# Designing a minibinder against ribosomal RNA small subunit methyltransferase D

The target was ribosomal RNA small subunit methyltransferase D from Xanthomonadaceae, and the sequence used may represent one domain of it. The site spanned a helical stretch, several strands and nearby loops, with a mixture of charged, polar and hydrophobic side chains.

Target sequence: MNPRPPGTVRIIAGQLRGSKLPVPDRPGLRPTSDRVRETLFNWLQPKLAGARVLDLFAGTGALGFEAASRGAALVRLVERDPGLAQGLRDSAARLKAAAVAVDTADALTWLQRAPDQAFDLVFLDPPFEAGLWAAAAAALGPWLAPGAWIYVESPQNVVPSLPPGWLPHREGRTREVRYALLRAEGGPLPESAATLQAESTPQGD

The binder was a 76-residue minibinder with two helices, which at the outset could not be placed reliably on the target.

Starting binder sequence: MLSREELRKAYNYLSELHKQLNREMEERIDEEFDEAEAEGRDGDEDYRKIFDRFRPAFYILSIMDDMIFALYRALR

A model of the two together, with the target as the first chain:
Amino acid sequence: MNPRPPGTVRIIAGQLRGSKLPVPDRPGLRPTSDRVRETLFNWLQPKLAGARVLDLFAGTGALGFEAASRGAALVRLVERDPGLAQGLRDSAARLKAAAVAVDTADALTWLQRAPDQAFDLVFLDPPFEAGLWAAAAAALGPWLAPGAWIYVESPQNVVPSLPPGWLPHREGRTREVRYALLRAEGGPLPESAATLQAESTPQGD
Amino acid sequence: MLSREELRKAYNYLSELHKQLNREMEERIDEEFDEAEAEGRDGDEDYRKIFDRFRPAFYILSIMDDMIFALYRALR
């Protein structure tokens, strides 16, 4: 029988460990399962300290708040629904999560702004029925730091169309969802001038 | 200085090894999580203990991620 009753999801580790985030009963709002989230954040743990994180379809905030708890320096949560966005702000204030900033905005509209920072890690978990992966991925480029990590969640048998410079590194699936971690690299993207002169490492600093 | 061919071989080998090790580690973690839940060990400390046993492996695999990325950049 069932899983858990609706109502909360818990932050797993870090400074906010054990804190609860509300999960409002909204159509299409699907928190990432506890086990998927635990696996994801064990993949990401070595990369989170000091990271600049974008949670582009924030929803309950489970991914963004976990990243903040584990040492991200900045977590930008983008959420279109004003009620959900206010809930995210309330949670950030209650938990004193100073790294978290919430923008109430449509994700594609938000991405059209002139980028004012680069992100090291992006969560791309749009509502499944909206089909927004390709449009959001296409618009993310100017916002990505070199070697940025992207998490993508999609329906179990759907592989979203993603830019060719996003190279797969890890993936998994449940009965219901497929999830993947990719790295935005400069592979075929340096289209015209792919020289194999490896980027020289400068002498340390 | 390693040749382009040597770098490509290293990239392919490390990429395949990394993929294989990730799969094996994920299977072991899933087994431990399933066992813990079946025994009612599903609190914060129980989950933390499981992942703490695998934390060194996650760090090693993260180092391999960076080695693979450096090789990819050197080859493009």

All structures and binding effects described here were predicted by computation, and none was measured in a laboratory. Each mutant was made from, and compared with, the best design up to that point, called the reference. Mutations always belong to the binder, and target residues are labelled as such.

## D44Y/R48E

With D44Y/R48E, binding was expected to increase relative to the starting design. The binder now had a defined pose, with both new helix 2 residues at the interface. Y44 lay against target R10, I12 and D34, and hydrogen-bonded to target D34, R37 and the backbone of R10. E48 formed a salt bridge with target R17.

Tyrosine offers a broad ring and a hydroxyl, which plausibly suited this mixed patch, while glutamate complements arginine. Neither mutation was tested alone, so the credit could not be divided. This mutant became the reference.

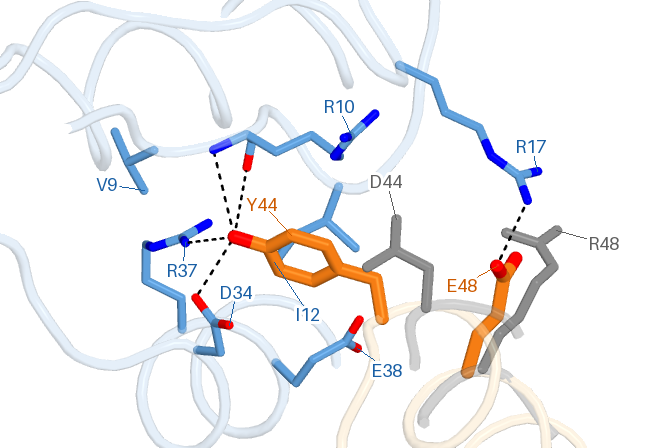
D44Y/R48E, with the old binder laid onto the new pose, showing old side chains in gray, new ones in orange and target residues, including R10, I12, R17 and D34, in blue. Only one of the repeated predictions is pictured each time, with dashes for its possible hydrogen bonds; the discussion ignores those that don't recur across predictions.

## F69W/R76W

F69W/R76W left the binder's predicted hold on the target far looser. In the reference, F69 on helix 2 rested against target G147, R183 and E185, while the terminal R76 paired with target E185. The mutant had no reliable pose. Tryptophan may have been too bulky at position 69, and it removed the complementary charge at position 76. The reference was kept.

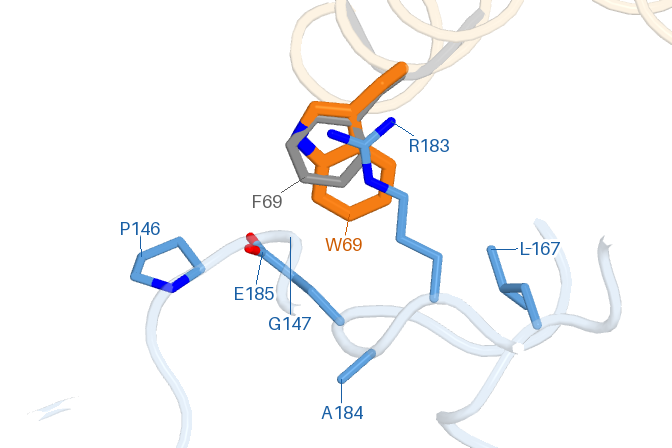
F69W laid onto the reference pose, near target G147, R183 and E185.

## F51M/D65R

The F51M/D65R mutant was modelled as a far worse binder than the reference. On helix 2, F51 had covered target E38, T39 and N42. D65 had formed a salt bridge with target K47, hydrogen-bonded to target H169 and sat against target W149 and H169. The mutant could not be positioned with confidence. Placing arginine near a lysine probably introduced repulsion, although losing the flat ring of F51 may also have mattered. Both mutations were dropped.

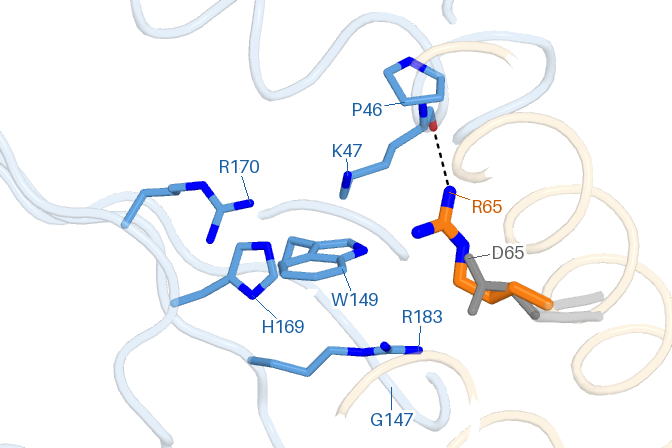
D65R with target K47, W149, H169, R170 and R183.

## D30E/L61P

The computed verdict on D30E/L61P was reduced binding. On helix 1, E30 preserved the salt bridge that D30 made with target R35. L61 had only grazed target R170, and P61 made no lasting contact. These small changes explained little. Proline lacks the backbone hydrogen that a helix needs and may have disturbed helix 2, but its effect was not isolated. The reference stood.

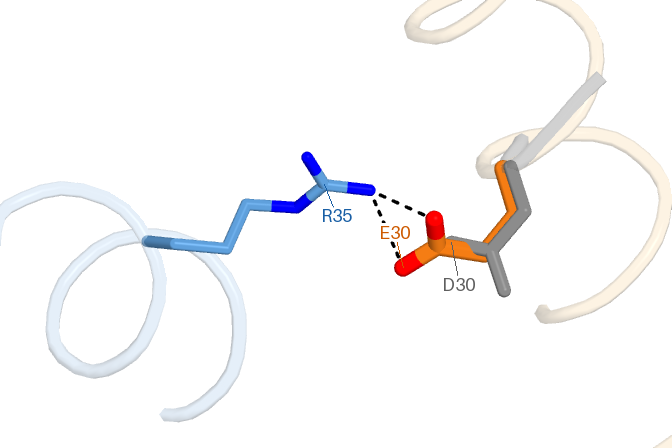
D30E beside target R35, with the old binder laid onto the new pose.

## E26Q

E26Q was a large predicted gain for binding. E26 on helix 1 already lay against target W43, and Q26 kept that contact while adding a hydrogen bond to it. One helical turn away, binder N22 gained a hydrogen bond to the backbone of target H169.

Glutamine has nearly the shape of glutamate, but it is neutral and can both donate and accept hydrogen bonds. It was probably easier to shield from water beside an aromatic ring. E26Q was carried forward.

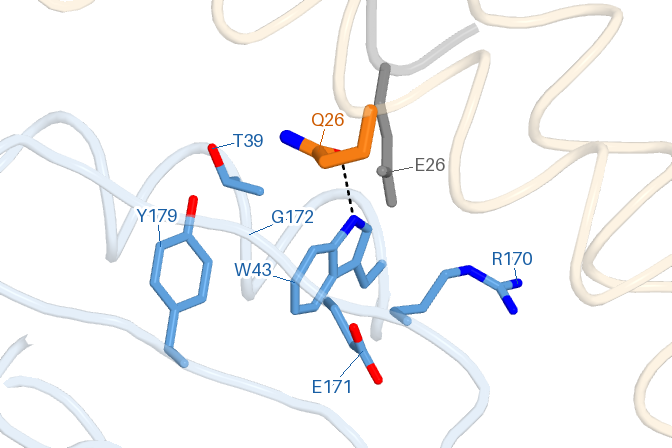
E26Q with target T39, W43, E171 and Y179.

## R8N/D34R

Given R8N/D34R, the binder was predicted to bind far worse. On helix 1, R8 had only brushed target S192, whereas binder D34 had formed a salt bridge with target R35. Neither replacement held a contact. Binder Y11 also left target L189, and the hydrogen bonds gained with E26Q disappeared. Reversing the charge near target R35 was a plausible cause, though R8N may have contributed. Neither mutation was retained.

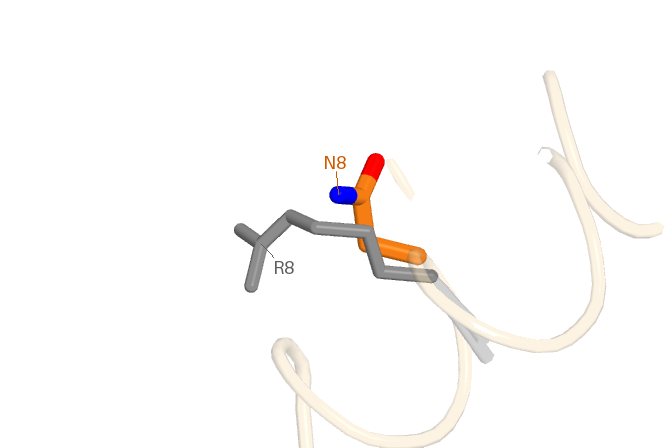
R8N, with the old binder laid onto the new pose and no target residue close enough to draw.

## Q26R/D34L

With Q26R/D34L, binding was expected to decrease sharply. Q26 had hydrogen-bonded to target W43 and binder D34 had paired with target R35, but the mutant found no dependable pose. Arginine brought length and charge where a neutral amide had fitted, and leucine could not form a salt bridge. Either could have been costly, and the reference was unchanged.

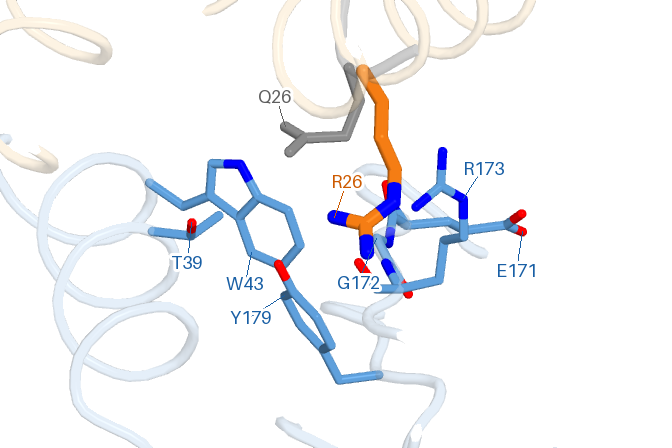
Q26R laid onto the reference pose, near target W43, E171, R173 and Y179.

## H18T/D66Y

H18T/D66Y left the modelled grip on the target looser. H18 on helix 1 had leaned on target H169 and hydrogen-bonded to target R170, while D66 on helix 2 had formed a salt bridge with target R183. Neither new residue engaged the target steadily. The hydrogen bonds gained with E26Q were lost too, as was the contact of binder D65 with target W149. Threonine was perhaps too short, and tyrosine lacked the charge to pair with arginine. The mutant was set aside.

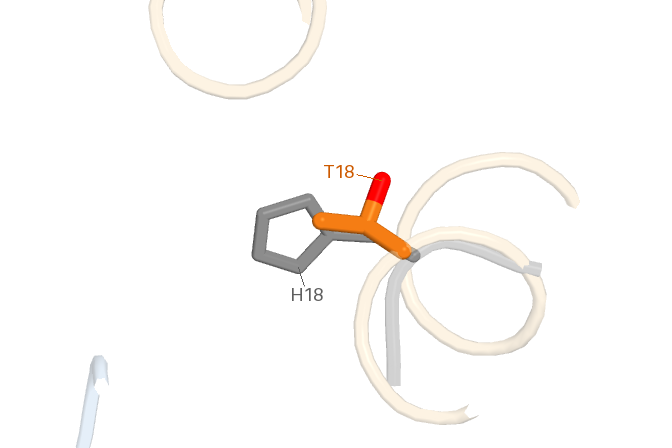
H18T, with the old binder laid onto the new pose and no target residue within drawing range.

## E16P/F51Y

The E16P/F51Y mutant was a far worse binder in the prediction. Position 16 made no stable target contact before or after. Y51 still touched target T39 and N42 but no longer target E38. Binder F58 gained contact with target R170, while binder H18 and D65 lost their polar links to that arginine, and N22 lost its bond to the backbone of target H169. Proline may have distorted helix 1, and the added hydroxyl at position 51 may have fitted poorly. Both mutations were discarded.

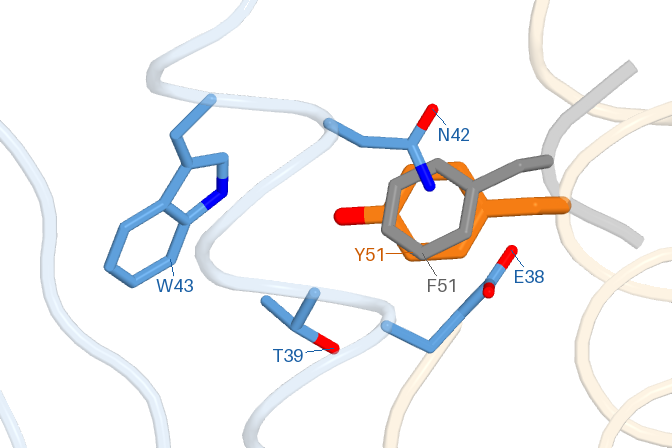
F51Y with target E38, T39, N42 and W43.

## K19S/F69T

The computed verdict on K19S/F69T was greatly reduced binding. K19 on helix 1 had no persistent target partner, whereas F69 had lain across target G147, R183 and E185. No convincing pose emerged for the mutant. Threonine probably could not cover the surface that the ring did, and both replacements tend to favor helices less than the originals. The reference remained.

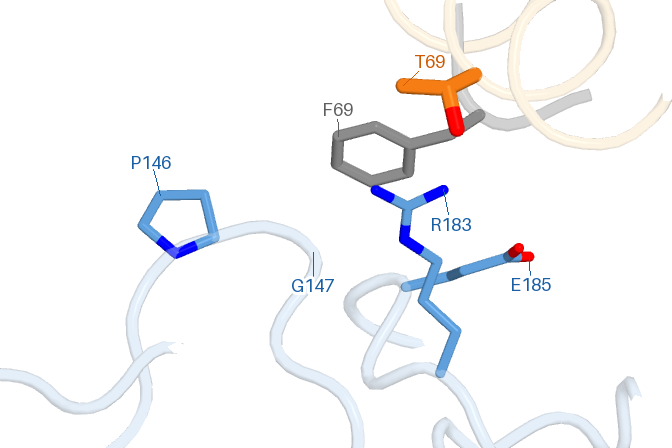
F69T laid onto the reference pose, near target P146, G147, R183 and E185.

## D65E

D65E was predicted to be roughly binding-neutral. Like D65, E65 formed salt bridges with target K47 and R170 and sat against target W149 and H169, but it lacked the hydrogen bonds to target H169 and R183. Binder L61 gained contact with target R170, while H18 and N22 lost their hydrogen bonds to it. Keeping the negative charge apparently made the extra length tolerable. With no clear advantage to the change, D65 stayed.

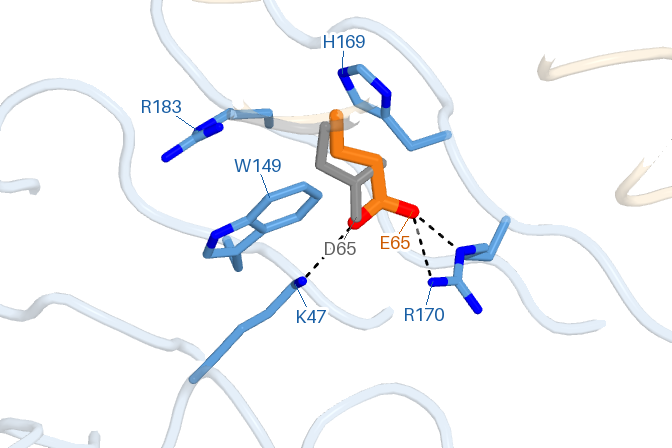
D65E with target K47, W149, H169, R170 and R183.

## E37D/Y44R

Given E37D/Y44R, the binder was expected to bind worse. The shorter D37 on helix 1 kept the salt bridge with target R35 but no longer lay along it. R44 touched target R10, bringing like charges together, and lost the tyrosine's contacts with target I12, D34 and R37. Repulsion and reduced packing offered a reasonable explanation, although the mutations were not separated. Neither was kept.

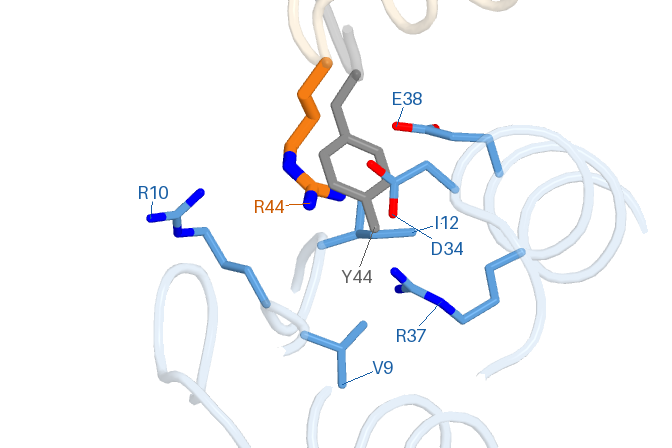
Y44R with target R10, I12, D34 and R37.

## D34L/Y72Q

With D34L/Y72Q, predicted binding decreased relative to the reference. L34 gave up the salt bridge with target R35, and binder D30 lost its own. Y72, late in helix 2, had rested on target E185, G186 and L189 and hydrogen-bonded to the target backbone at E185 and G187. Q72 only skimmed target L167, E185 and L189. Binder R76 gained contact with target L189, but Q26 lost its hydrogen bond to target W43. Both mutated patches appeared to suffer, and the reference was retained.

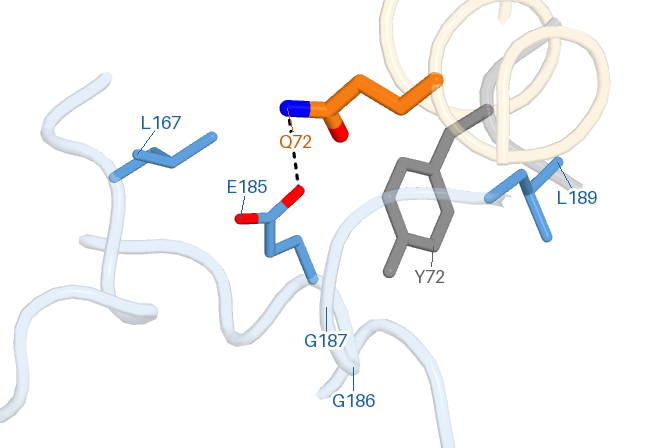
Y72Q with target L167, E185, G186, G187 and L189.

## F33I/F58I

F33I/F58I left the predicted hold on the target tighter. I33 on helix 1 lay against target R35, as F33 had. I58 on helix 2 kept contact with target N42 but not target W43, and binder E48 gained contact with target E38. The contacts did not clearly explain the improvement, though smaller hydrophobic side chains may have let the helices settle more comfortably. Both mutations entered the reference.

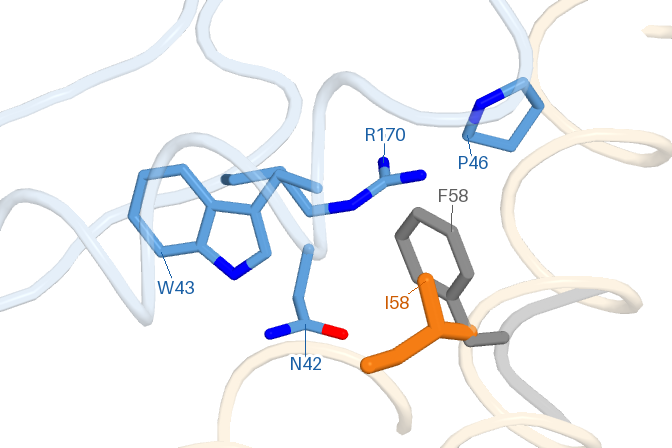
F58I with target N42, W43, P46 and R170.

## L2I/L75F

The L2I/L75F mutant was modelled as a worse binder than the new reference. Position 2, in the opening loop, had no lasting target contact in either form. L75 at the end of helix 2 had touched target L189, but F75 did not. Binder Y11 and Y72 also lost that leucine, although Y72 gained a hydrogen bond to target E185. The larger ring may have disrupted a small hydrophobic cluster. Neither mutation was adopted.

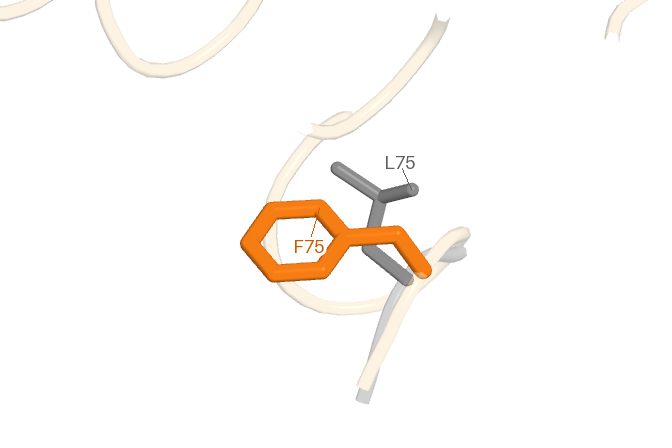
L75F, with the old binder laid onto the new pose and no target residue near enough to show.

## F51N/D65E

The computed verdict on F51N/D65E was much weaker binding. N51 exchanged the ring's packing against target E38, T39 and N42 for hydrogen bonds to target N42 and Q45, while E65 kept the salt bridges with target K47 and R170. The pose shifted, bringing binder H18, Q26 and E48 against target R170, T39 and R17, respectively. Binder Y11 left target L189, and the hydrogen bonds gained with E26Q vanished.

Because D65E alone had been about neutral, F51N was the likelier cause, though that comparison used an earlier reference. The mutant was not carried forward.

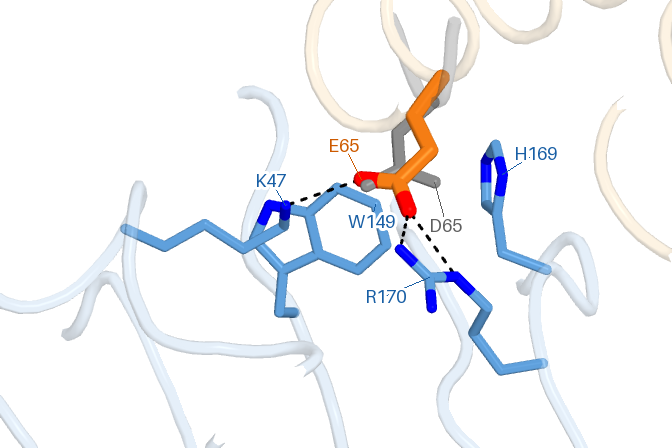
D65E near target K47, W149, H169 and R170, with the old binder laid onto the new pose.

## D65H

D65H was a large predicted loss for binding. D65 had bridged target K47 and R170 while contacting target W149, H169 and R183, and with histidine the binder could no longer be placed reliably. Histidine is bulkier and mostly uncharged at neutral pH. Since glutamate was tolerated here and the arginine-containing mutant fared badly, negative charge seemed to be the key property. D65 was retained.

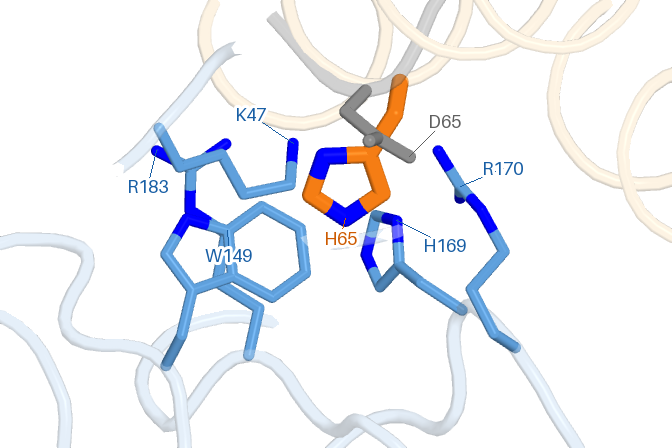
D65H laid onto the reference pose, near target K47, W149, H169, R170 and R183.

## The resulting design

The best design was the F33I/F58I mutant, which carried E26Q/F33I/D44Y/R48E/F58I relative to the start. It was predicted to bind far better than the starting design, with a confidently modelled interface.

Final binder sequence: MLSREELRKAYNYLSELHKQLNREMQERIDEEIDEAEAEGRDGYEDYEKIFDRFRPAIYILSIMDDMIFALYRALR

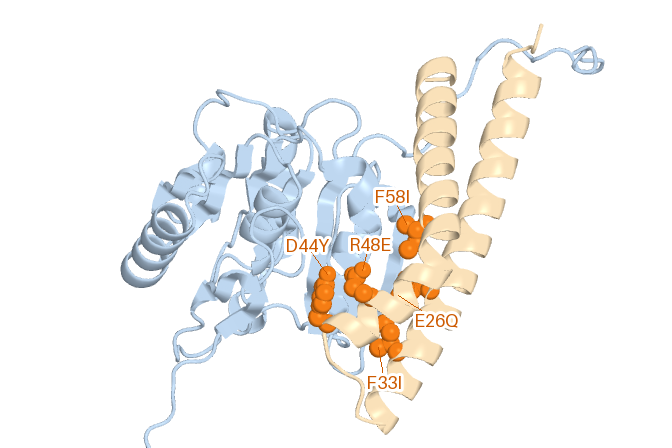
The whole final complex, with the target in pale blue, the binder in pale orange and side chains that differ from the start as orange spheres.

## What this target wants from a binder

The clearest lessons came from single mutations. The predictions favored a neutral amide at binder position 26, beside target W43, and an acidic side chain at position 65, between target K47 and R170.

Paired mutations gave less certain guidance. On helix 1, the predictions favored keeping H18 near target H169 and R170, and acids at positions 30, 34 and 37 around target R35. On helix 2, they favored aromatic packing from Y44 on target R10 and I12, F51 on target E38, T39 and N42, and F69 on target G147, R183 and E185. Binder Y11, Y72 and L75 supplied hydrophobic surface for target L189, while binder D66 and R76 matched the charges of target R183 and E185. Isoleucines at positions 33 and 58 were favored as a pair. E48 arrived with Y44 but ended near the like-charged target E38, leaving its own value uncertain.

The predictions disfavored mutants that placed arginine near the target's basic residues, put proline within a helix, or exchanged interface rings for smaller polar side chains. Extra bulk was no remedy, since mutants with larger side chains at positions 51, 69 or 75 were also predicted to bind less well.